# Shaping a minibinder against a DUF3303 protein

A phenylalanine sits on a strand of the target, its aromatic ring flanked in sequence by a glutamate and a serine. The target, a DUF3303 domain-containing protein from Flavobacteriales, was paired here with a 92-residue minibinder.

Target sequence: MGKVKLIWDFRGPNGKRTAEHHCIHLHDFIKMENRHGEAIKVVEFSEMHAAATMIINEEDVPFMREKLQPHRGQRVE

Starting binder: MSEYEGMSKKELAEYIWENIVKPYPPDVVFSKKPESLEELVEIIAQFAYEGNPEAFKKSFSKKLLEVILKHAKSAKLKKEFVENLEKIIEAQ

The two are predicted to dock like this:
Amino acid sequence: MGKVKLIWDFRGPNGKRTAEHHCIHLHDFIKMENRHGEAIKVVEFSEMHAAATMIINEEDVPFMREKLQPHRGQRVE
Amino acid sequence: MSEYEGMSKKELAEYIWENIVKPYPPDVVFSKKPESLEELVEIIAQFAYEGNPEAFKKSFSKKLLEVILKHAKSAKLKKEFVENLEKIIEAQ
């Protein structure tokens, strides 16, 4: 079972700041739920689009989709 | 080539979403439908940058990638995403 990158997209002039706050939430969430989540970071695509991303084990995708509502998921590795 | 050149932004986004992204890239596990061609191009550029290169190449022809690159530049995507697309196109 591989790894999946979960992605939350935030658009507009505050997108980066919103993505940064979401990353704080992700850190707290994986600690609270005692789940594997790594490489939590902000990615800037443009001045008007940033994302929060987190890499998880593929087996956790259904759980994370239910609890965190990521916008996209992409297999990595 | 002419089939992409004759499409509006909305038509092109719908075509790529329904025929390429939704059914095919094996590395995409799920995705919400983008609201614009610019959003779709950003998603594709990120997929190409961080995804499996072989799965990406199977899903996107060189001609389609050139169209995507044009729109990525118009959307002012950050340099690293634009340069990665250029490298992929050159390798094909």
């Amino acid at each position: 079972m591989g790894k999946v990158k979960l992605i939350w997209d935030f658009r507009g002039p505050n997108g980066k700041r919103t993505a940064e706050h979401h990353c704080i939430h992700l850190h707290d969430f994986i600690k609270m739920e005692n789940r594997h989540g790594e490489a939590i970071k902000v990615v800037e695509f443009s001045e008007m689009h940033a994302a929060a991303t987190m890499i998880i084990n593929e087996e956790d995708v259904p759980f994370m989709r239910e609890k965190l509502q990521p916008h996209r998921g992409q297999r990595v590795e | 080539m002419s089939e992409y050149e004759g499409m509006s932004k909305k038509e092109l986004a719908e075509y790529i979403w329904e025929n390429i992204v939704k059914p095919y890239p094996p590395d995409v596990v799920f995705s919400k439908k983008p609201e614009s061609l610019e959003e779709l191009v950003e998603i594709i550029a990120q997929f190409a940058y961080e995804g499996n290169p072989e799965a990406f190449k199977k899903s996107f022809s060189k001609k389609l990638l050139e169209v995507i690159l044009k729109h990525a530049k118009s959307a002012k995507l950050k340099k690293e995403f634009v340069e990665n697309l250029e490298k992929i196109i050159e390798a094909q």

Every structure was modelled, and every effect on binding was predicted from those models rather than measured.

Initially, the binder's first strand and adjoining loops ran along target residues His71 to Arg75, while its second helix faced target Lys5, Arg11, Arg72, Gln74 and that phenylalanine, Phe45. Each trial made replacements in the baseline, the best binder up to that point.

## Trial 1

Glu42 to Lys, Glu50 to Lys and Gly51 to Ser came together. Glu42 had salt-bridged target Arg11 and hydrogen-bonded to His49, Glu50 had salt-bridged target Lys5, and Gly51 had grazed target Gln74. With these replacements, the prediction was looser binding. No reliable complex emerged, but lysines facing positive partners may have been repelled.

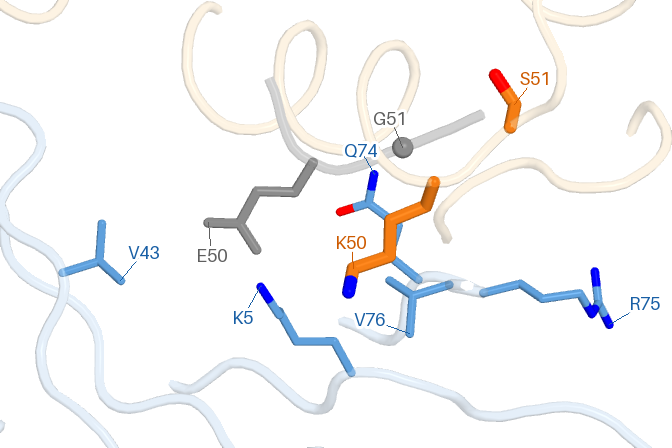
Glu50 to Lys and Gly51 to Ser, overlaid on the earlier pose, with old side chains gray, new ones orange, and target residues including Lys5 and Gln74 blue. Throughout, dashed lines are the polar contacts of just the one model drawn; the text goes by what most predictions agree on, which may be fewer bonds.

## Trial 2

Asp27 to Phe was paired with Glu42 to Ala. Asp27, on the strand, had shared a backbone hydrogen bond with target Arg75, while helical Glu42 had engaged target Arg11 and His49. In predicted binding, the pair was an improvement, and it became the baseline.

Phe27 kept the backbone bond. Ala42 and binder Leu77 settled against target Phe45, although binder Gln46 lost a hydrogen bond to target Gln74. Nonpolar cover for the ring may have helped, but neither replacement was tested alone.

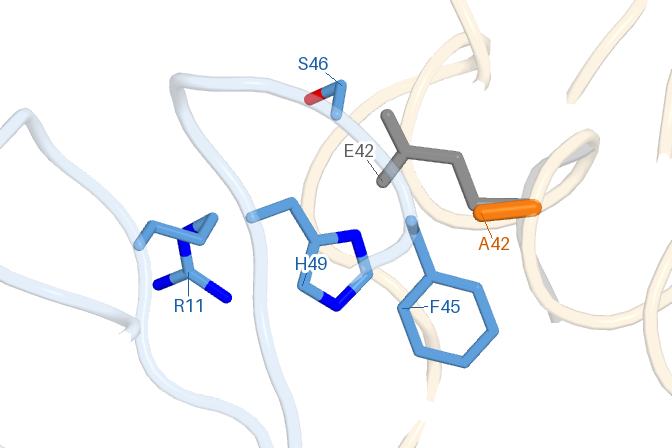
Glu42 to Ala beside target Arg11, Phe45 and His49.

## Trial 3

Ile43 to Lys changed a second-helix residue that had rested against target Arg72. When it was introduced, predicted binding declined sharply. The complex could not be modelled with confidence; a positive charge beside arginine was a plausible cause.

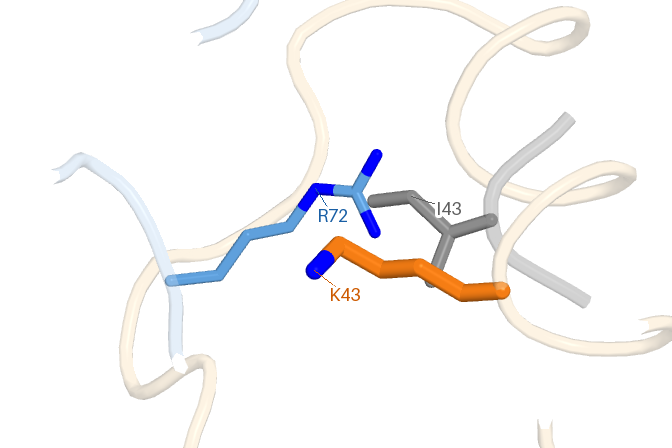
Ile43 to Lys, overlaid on the earlier pose near target Arg72.

## Trial 4

Val29 to Ala accompanied Leu77 to Pro. Val29 had contacted target Val4 and Gly73 through Arg75, with a backbone bond to Gly73, and Leu77 had touched target Phe45. For this variant, computed binding deteriorated greatly. Its placement was uncertain. Alanine may have removed strand packing, or proline may have distorted its loop.

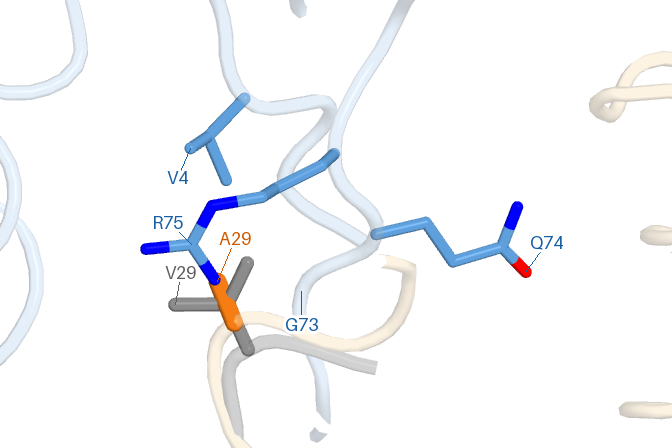
Val29 to Ala near target Val4, Gly73 and Arg75.

## Trial 5

This trial combined Phe27 to Leu, Phe47 to Leu and Phe81 to Tyr. The old residues had met the target at the Arg75 backbone, Gln74 and Phe45, respectively. The prediction was tighter binding, and all three were carried forward.

Leu47 and Tyr81 kept their partners, Leu27 only brushed the target, and binder Lys78 lost a salt bridge to target Glu44. These contacts did not explain the gain.

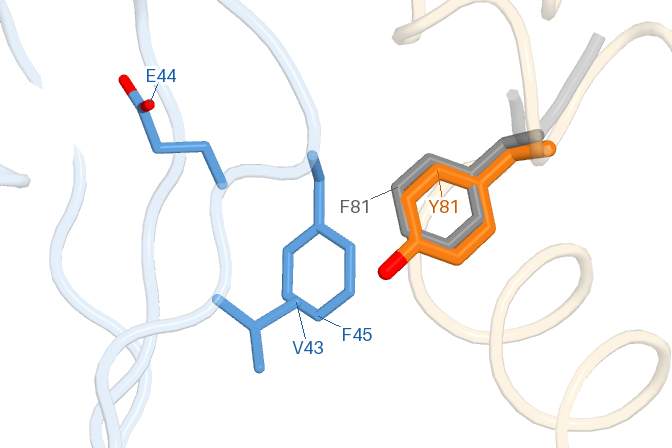
Phe81 to Tyr beside target Val43, Glu44 and Phe45.

## Trial 6

Lys76 to Asn altered a loop residue that had scarcely reached target Phe45 and Ser46. In modelled binding, it was a step backward from the baseline. Asparagine was equally peripheral, leaving the cause unclear.

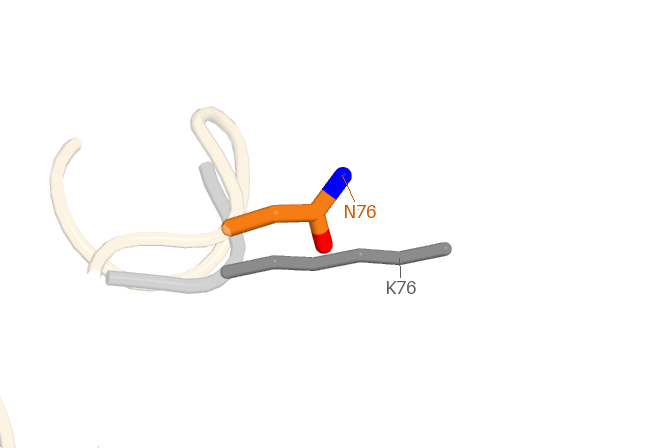
Lys76 to Asn, with no target residue close enough to draw.

## Trial 7

Ser31 to Thr changed a loop residue that had lain against target His71 and hydrogen-bonded to the target backbone at Pro70 and His71. On its introduction, predicted binding declined. Threonine only skimmed target His71 and Arg72, suggesting that its extra methyl group hindered the close approach those bonds required.

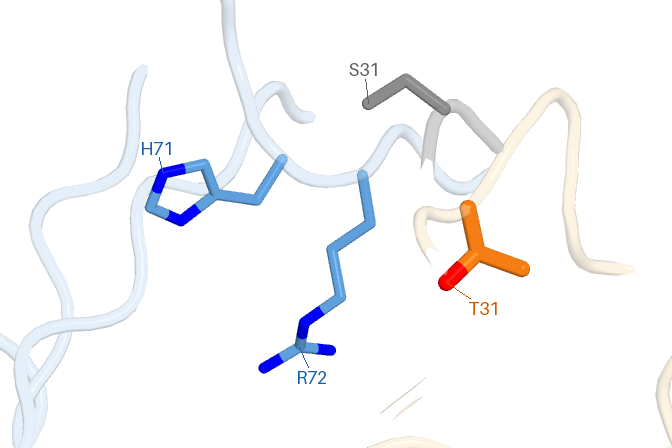
Ser31 to Thr near target His71 and Arg72, with the old binder overlaid on the new pose.

## Trial 8

Leu77 to Tyr enlarged a loop residue that by then only grazed target Phe45 and Ser46. For this variant, binding was expected to deteriorate markedly. Tyrosine did lie against Phe45, so the contacts left the loss unexplained. Added contact alone was a poor guide.

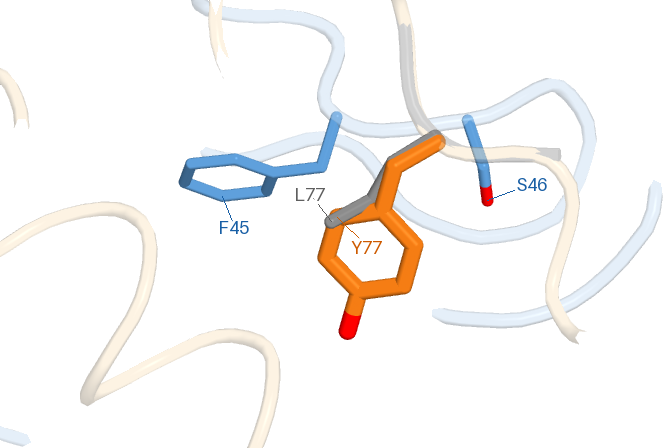
Leu77 to Tyr beside target Phe45 and Ser46.

## Trial 9

Val28 to Ile lengthened a strand residue that had contacted target Val4, Gln74 and Arg75 and shared a backbone bond with Gly73. The prediction was much tighter binding, and Ile28 joined the baseline.

Isoleucine kept that bond and nestled against target Val4, Gly73 and Arg75. New backbone hydrogen bonds linked binder Pro25 to target Arg75, and binder Phe30 to target Arg65 and His71, while binder Val29 released target Gly73. One extra carbon apparently helped the whole segment settle differently.

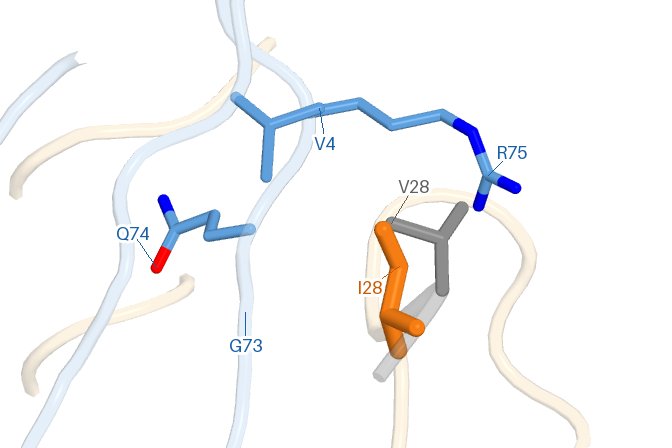
Val28 to Ile among target Val4, Gly73, Gln74 and Arg75.

## Trial 10

Glu50 to Val removed the carboxylate that had paired with target Lys5. In predicted binding, this was a large step backward. Valine hardly reached target Lys5 or Gln74. Losing the salt bridge probably mattered, and valine also tends to suit helices poorly.

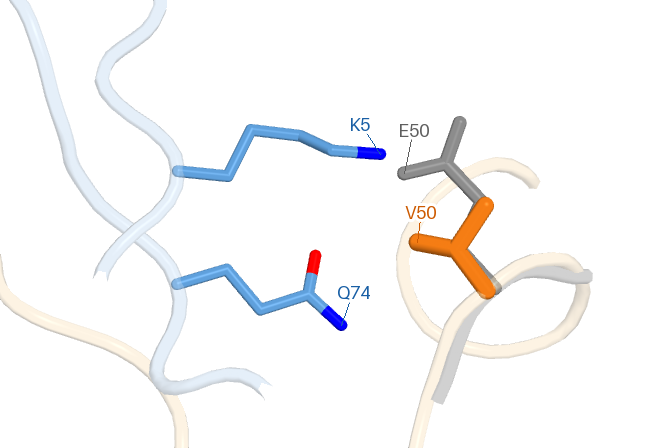
Glu50 to Val near target Lys5 and Gln74.

## Trial 11

Pro26 to Glu changed a loop residue that had shared a backbone bond with target Arg75. When it was introduced, computed binding declined.

The backbone bonds to target Arg75 and Gly73 each moved one binder residue along, to Leu27 and Val29, and binder Ile28 left target Val4. Proline's rigid ring may have helped hold the strand in register.

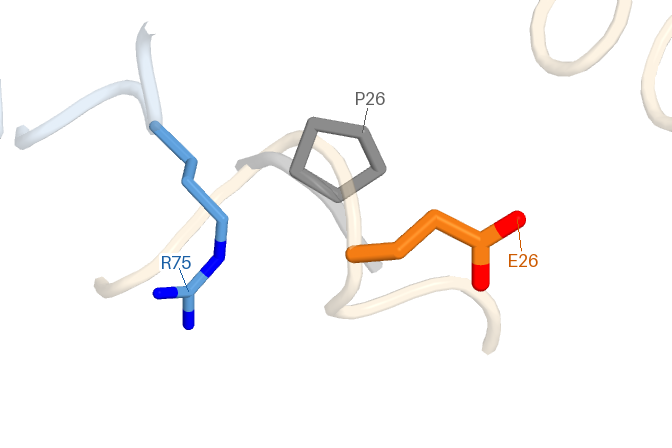
Pro26 to Glu beside target Arg75.

## Trial 12

Ala55 to Lys added a charge on the third helix, where alanine had made no lasting target contact. For this variant, binding was predicted to improve, and Lys55 was retained.

Lysine formed a salt bridge with target Glu77, probably because its long side chain could span the gap. Binder Gln46 and Glu50 also gained contacts with target Gln74, as did binder Lys78 with target Ser46.

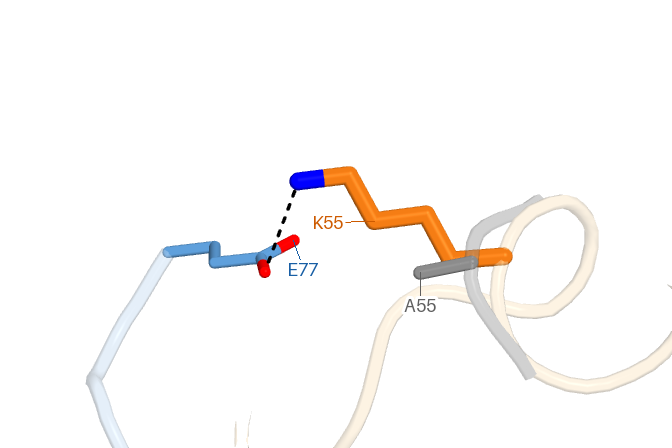
Ala55 to Lys beside target Glu77.

## Trial 13

Glu50 to Tyr came with Tyr81 to Phe. Glu50 had salt-bridged target Lys5 and hydrogen-bonded to Gln74, while Tyr81 had leaned on target Phe45. The prediction was much looser binding.

Both new rings touched target Val43, and Phe81 still met target Phe45. The loss of glutamate's polar bonds was a likely cause, though the two replacements were not separated.

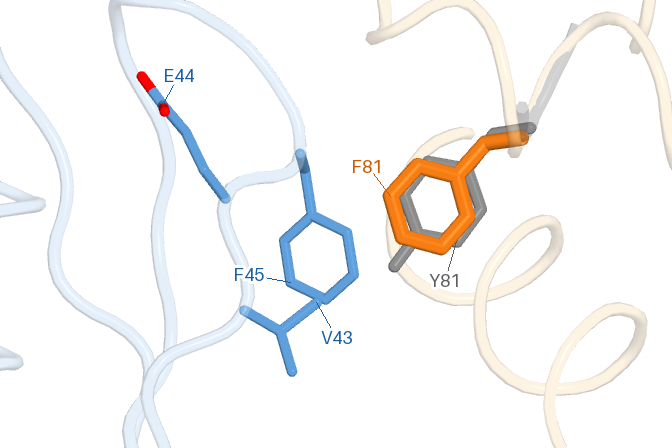
Tyr81 to Phe near target Val43, Glu44 and Phe45.

## Trial 14

Glu50 to Trp put a bulky aromatic in place of the partner of target Lys5 and Gln74. In computed binding, it was a major step backward.

Tryptophan spread across target Lys5, Ile7, Val43 and Phe45, but the salt bridge and hydrogen bond disappeared, along with binder Lys78's bridge to target Glu44. Together with the valine and tyrosine variants, this suggested that packing could not substitute for charge pairing here.

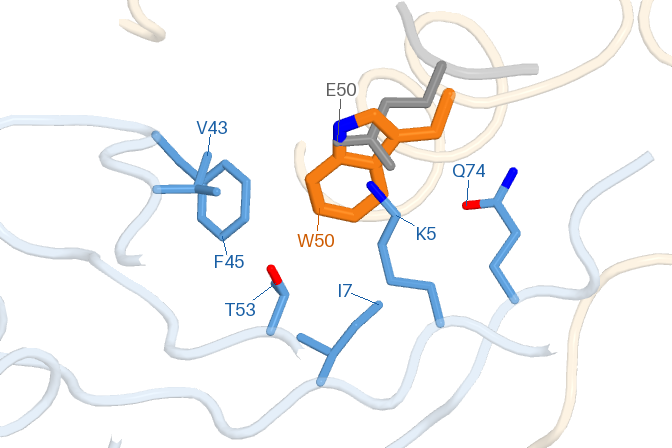
Glu50 to Trp among target Lys5, Ile7, Val43 and Phe45.

## Trial 15

Glu39 to Asp, Gln46 to Ser and Tyr81 to Phe were combined. Glu39 had salt-bridged target Arg11 and touched His49. Gln46 had hydrogen-bonded to target Arg72 and touched Gln74 and Phe45, the ring Tyr81 also met. With all three introduced, predicted binding declined steeply.

The Arg11 bridge and both Phe45 contacts survived, but Asp39 and Ser46 lost the other partners. Shorter reach may have been responsible, although no single replacement could be blamed.

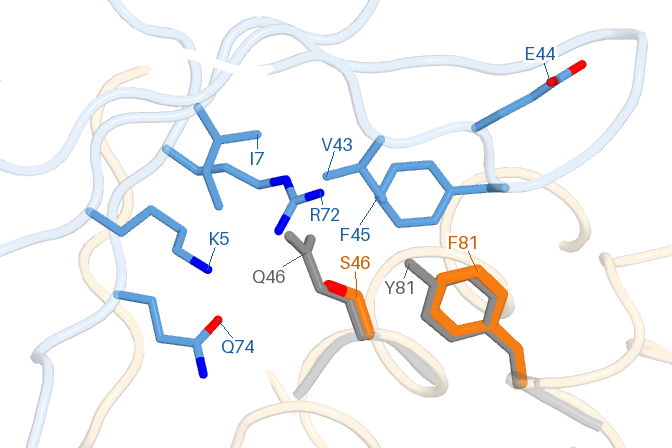
Gln46 to Ser and Tyr81 to Phe near target Phe45, Arg72 and Gln74.

## Trial 16

Pro26 to Glu joined Leu27 to Gly and Ala42 to Gly. Pro26 had bonded to the target's Arg75 backbone, Leu27 had brushed that same strand, and Ala42 had rested on target Phe45. For this variant, modelled binding deteriorated substantially.

Glu26 kept the backbone bond this time, but binder Pro25 lost its own, and both glycines made only faint contact. Greater flexibility and the missing alanine methyl may both have contributed.

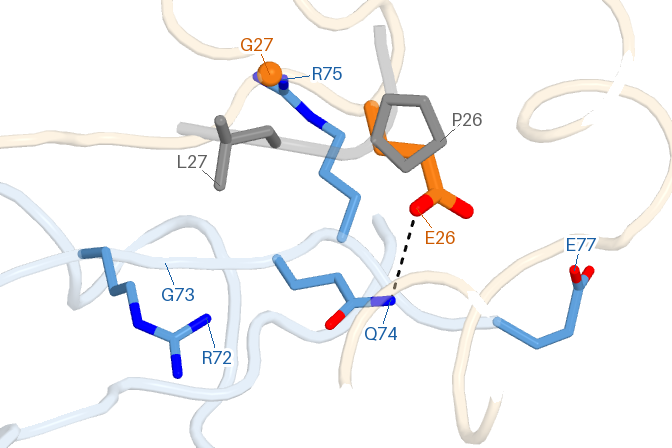
Pro26 to Glu and Leu27 to Gly near target Arg72 through Arg75.

## Trial 17

Ala75 to Leu enlarged a fourth-helix residue that had just reached target Ser46. The prediction was looser binding. Leucine remained marginal, while binder Glu35 and Glu39 lost their salt bridges to target Arg11, hinting at an indirect shift in the binder's seating.

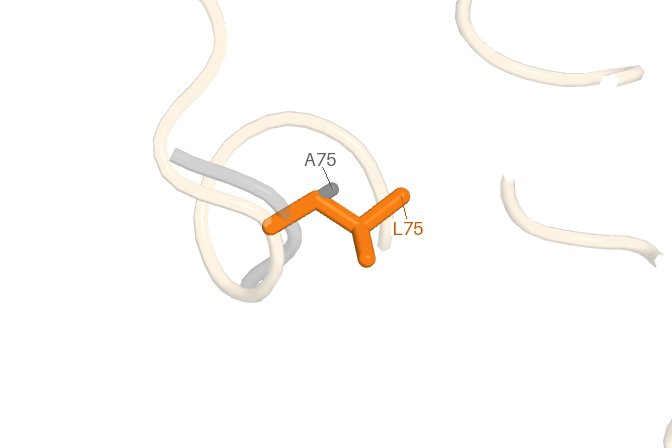
Ala75 to Leu, with no target residue close enough to draw.

## The resulting design

The best design came from trial 12 and was predicted to bind far better than the start. It carried Asp27 to Leu, Val28 to Ile, Glu42 to Ala, Phe47 to Leu, Ala55 to Lys and Phe81 to Tyr.

Final binder: MSEYEGMSKKELAEYIWENIVKPYPPLIVFSKKPESLEELVAIIAQLAYEGNPEKFKKSFSKKLLEVILKHAKSAKLKKEYVENLEKIIEAQ

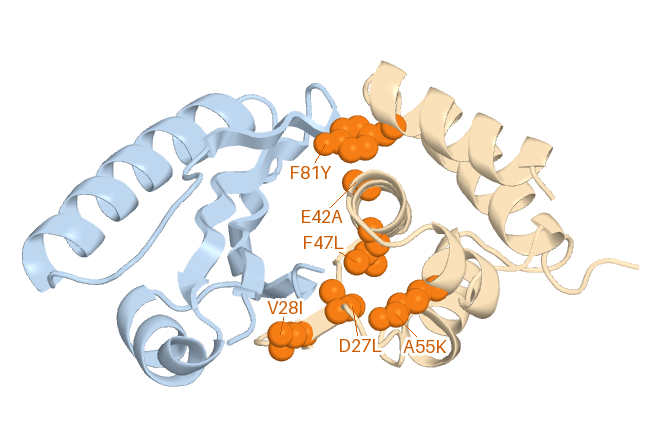
The final complex, with the target pale blue, the binder pale orange, and side chains differing from the start as orange spheres.

## What this target wants

The predictions favored a well-aligned binder backbone along target His71 to Arg75, with rigid Pro26, hydrophobic Ile28 against target Val4, and small, polar Ser31. Binder Phe30, never replaced, lay among target Leu6, Val61 and Arg65.

They also favored complementary charges: binder Glu50 opposite target Lys5, Lys55 opposite target Glu77, and Glu35 and Glu39 near target Arg11. Nonpolar Ile43 suited its place against target Arg72. Binder Ala42, Gln46, Lys78 and Tyr81 surrounded target Phe45, although their separate contributions were not established.

The predictions argued against lysine at binder position 43, nonpolar or aromatic residues at 50, and added bulk at 31, 75 or 77. Less certainly, because those replacements came in groups, they discouraged shortening the second helix's contacting side chains or placing glycine in the strand.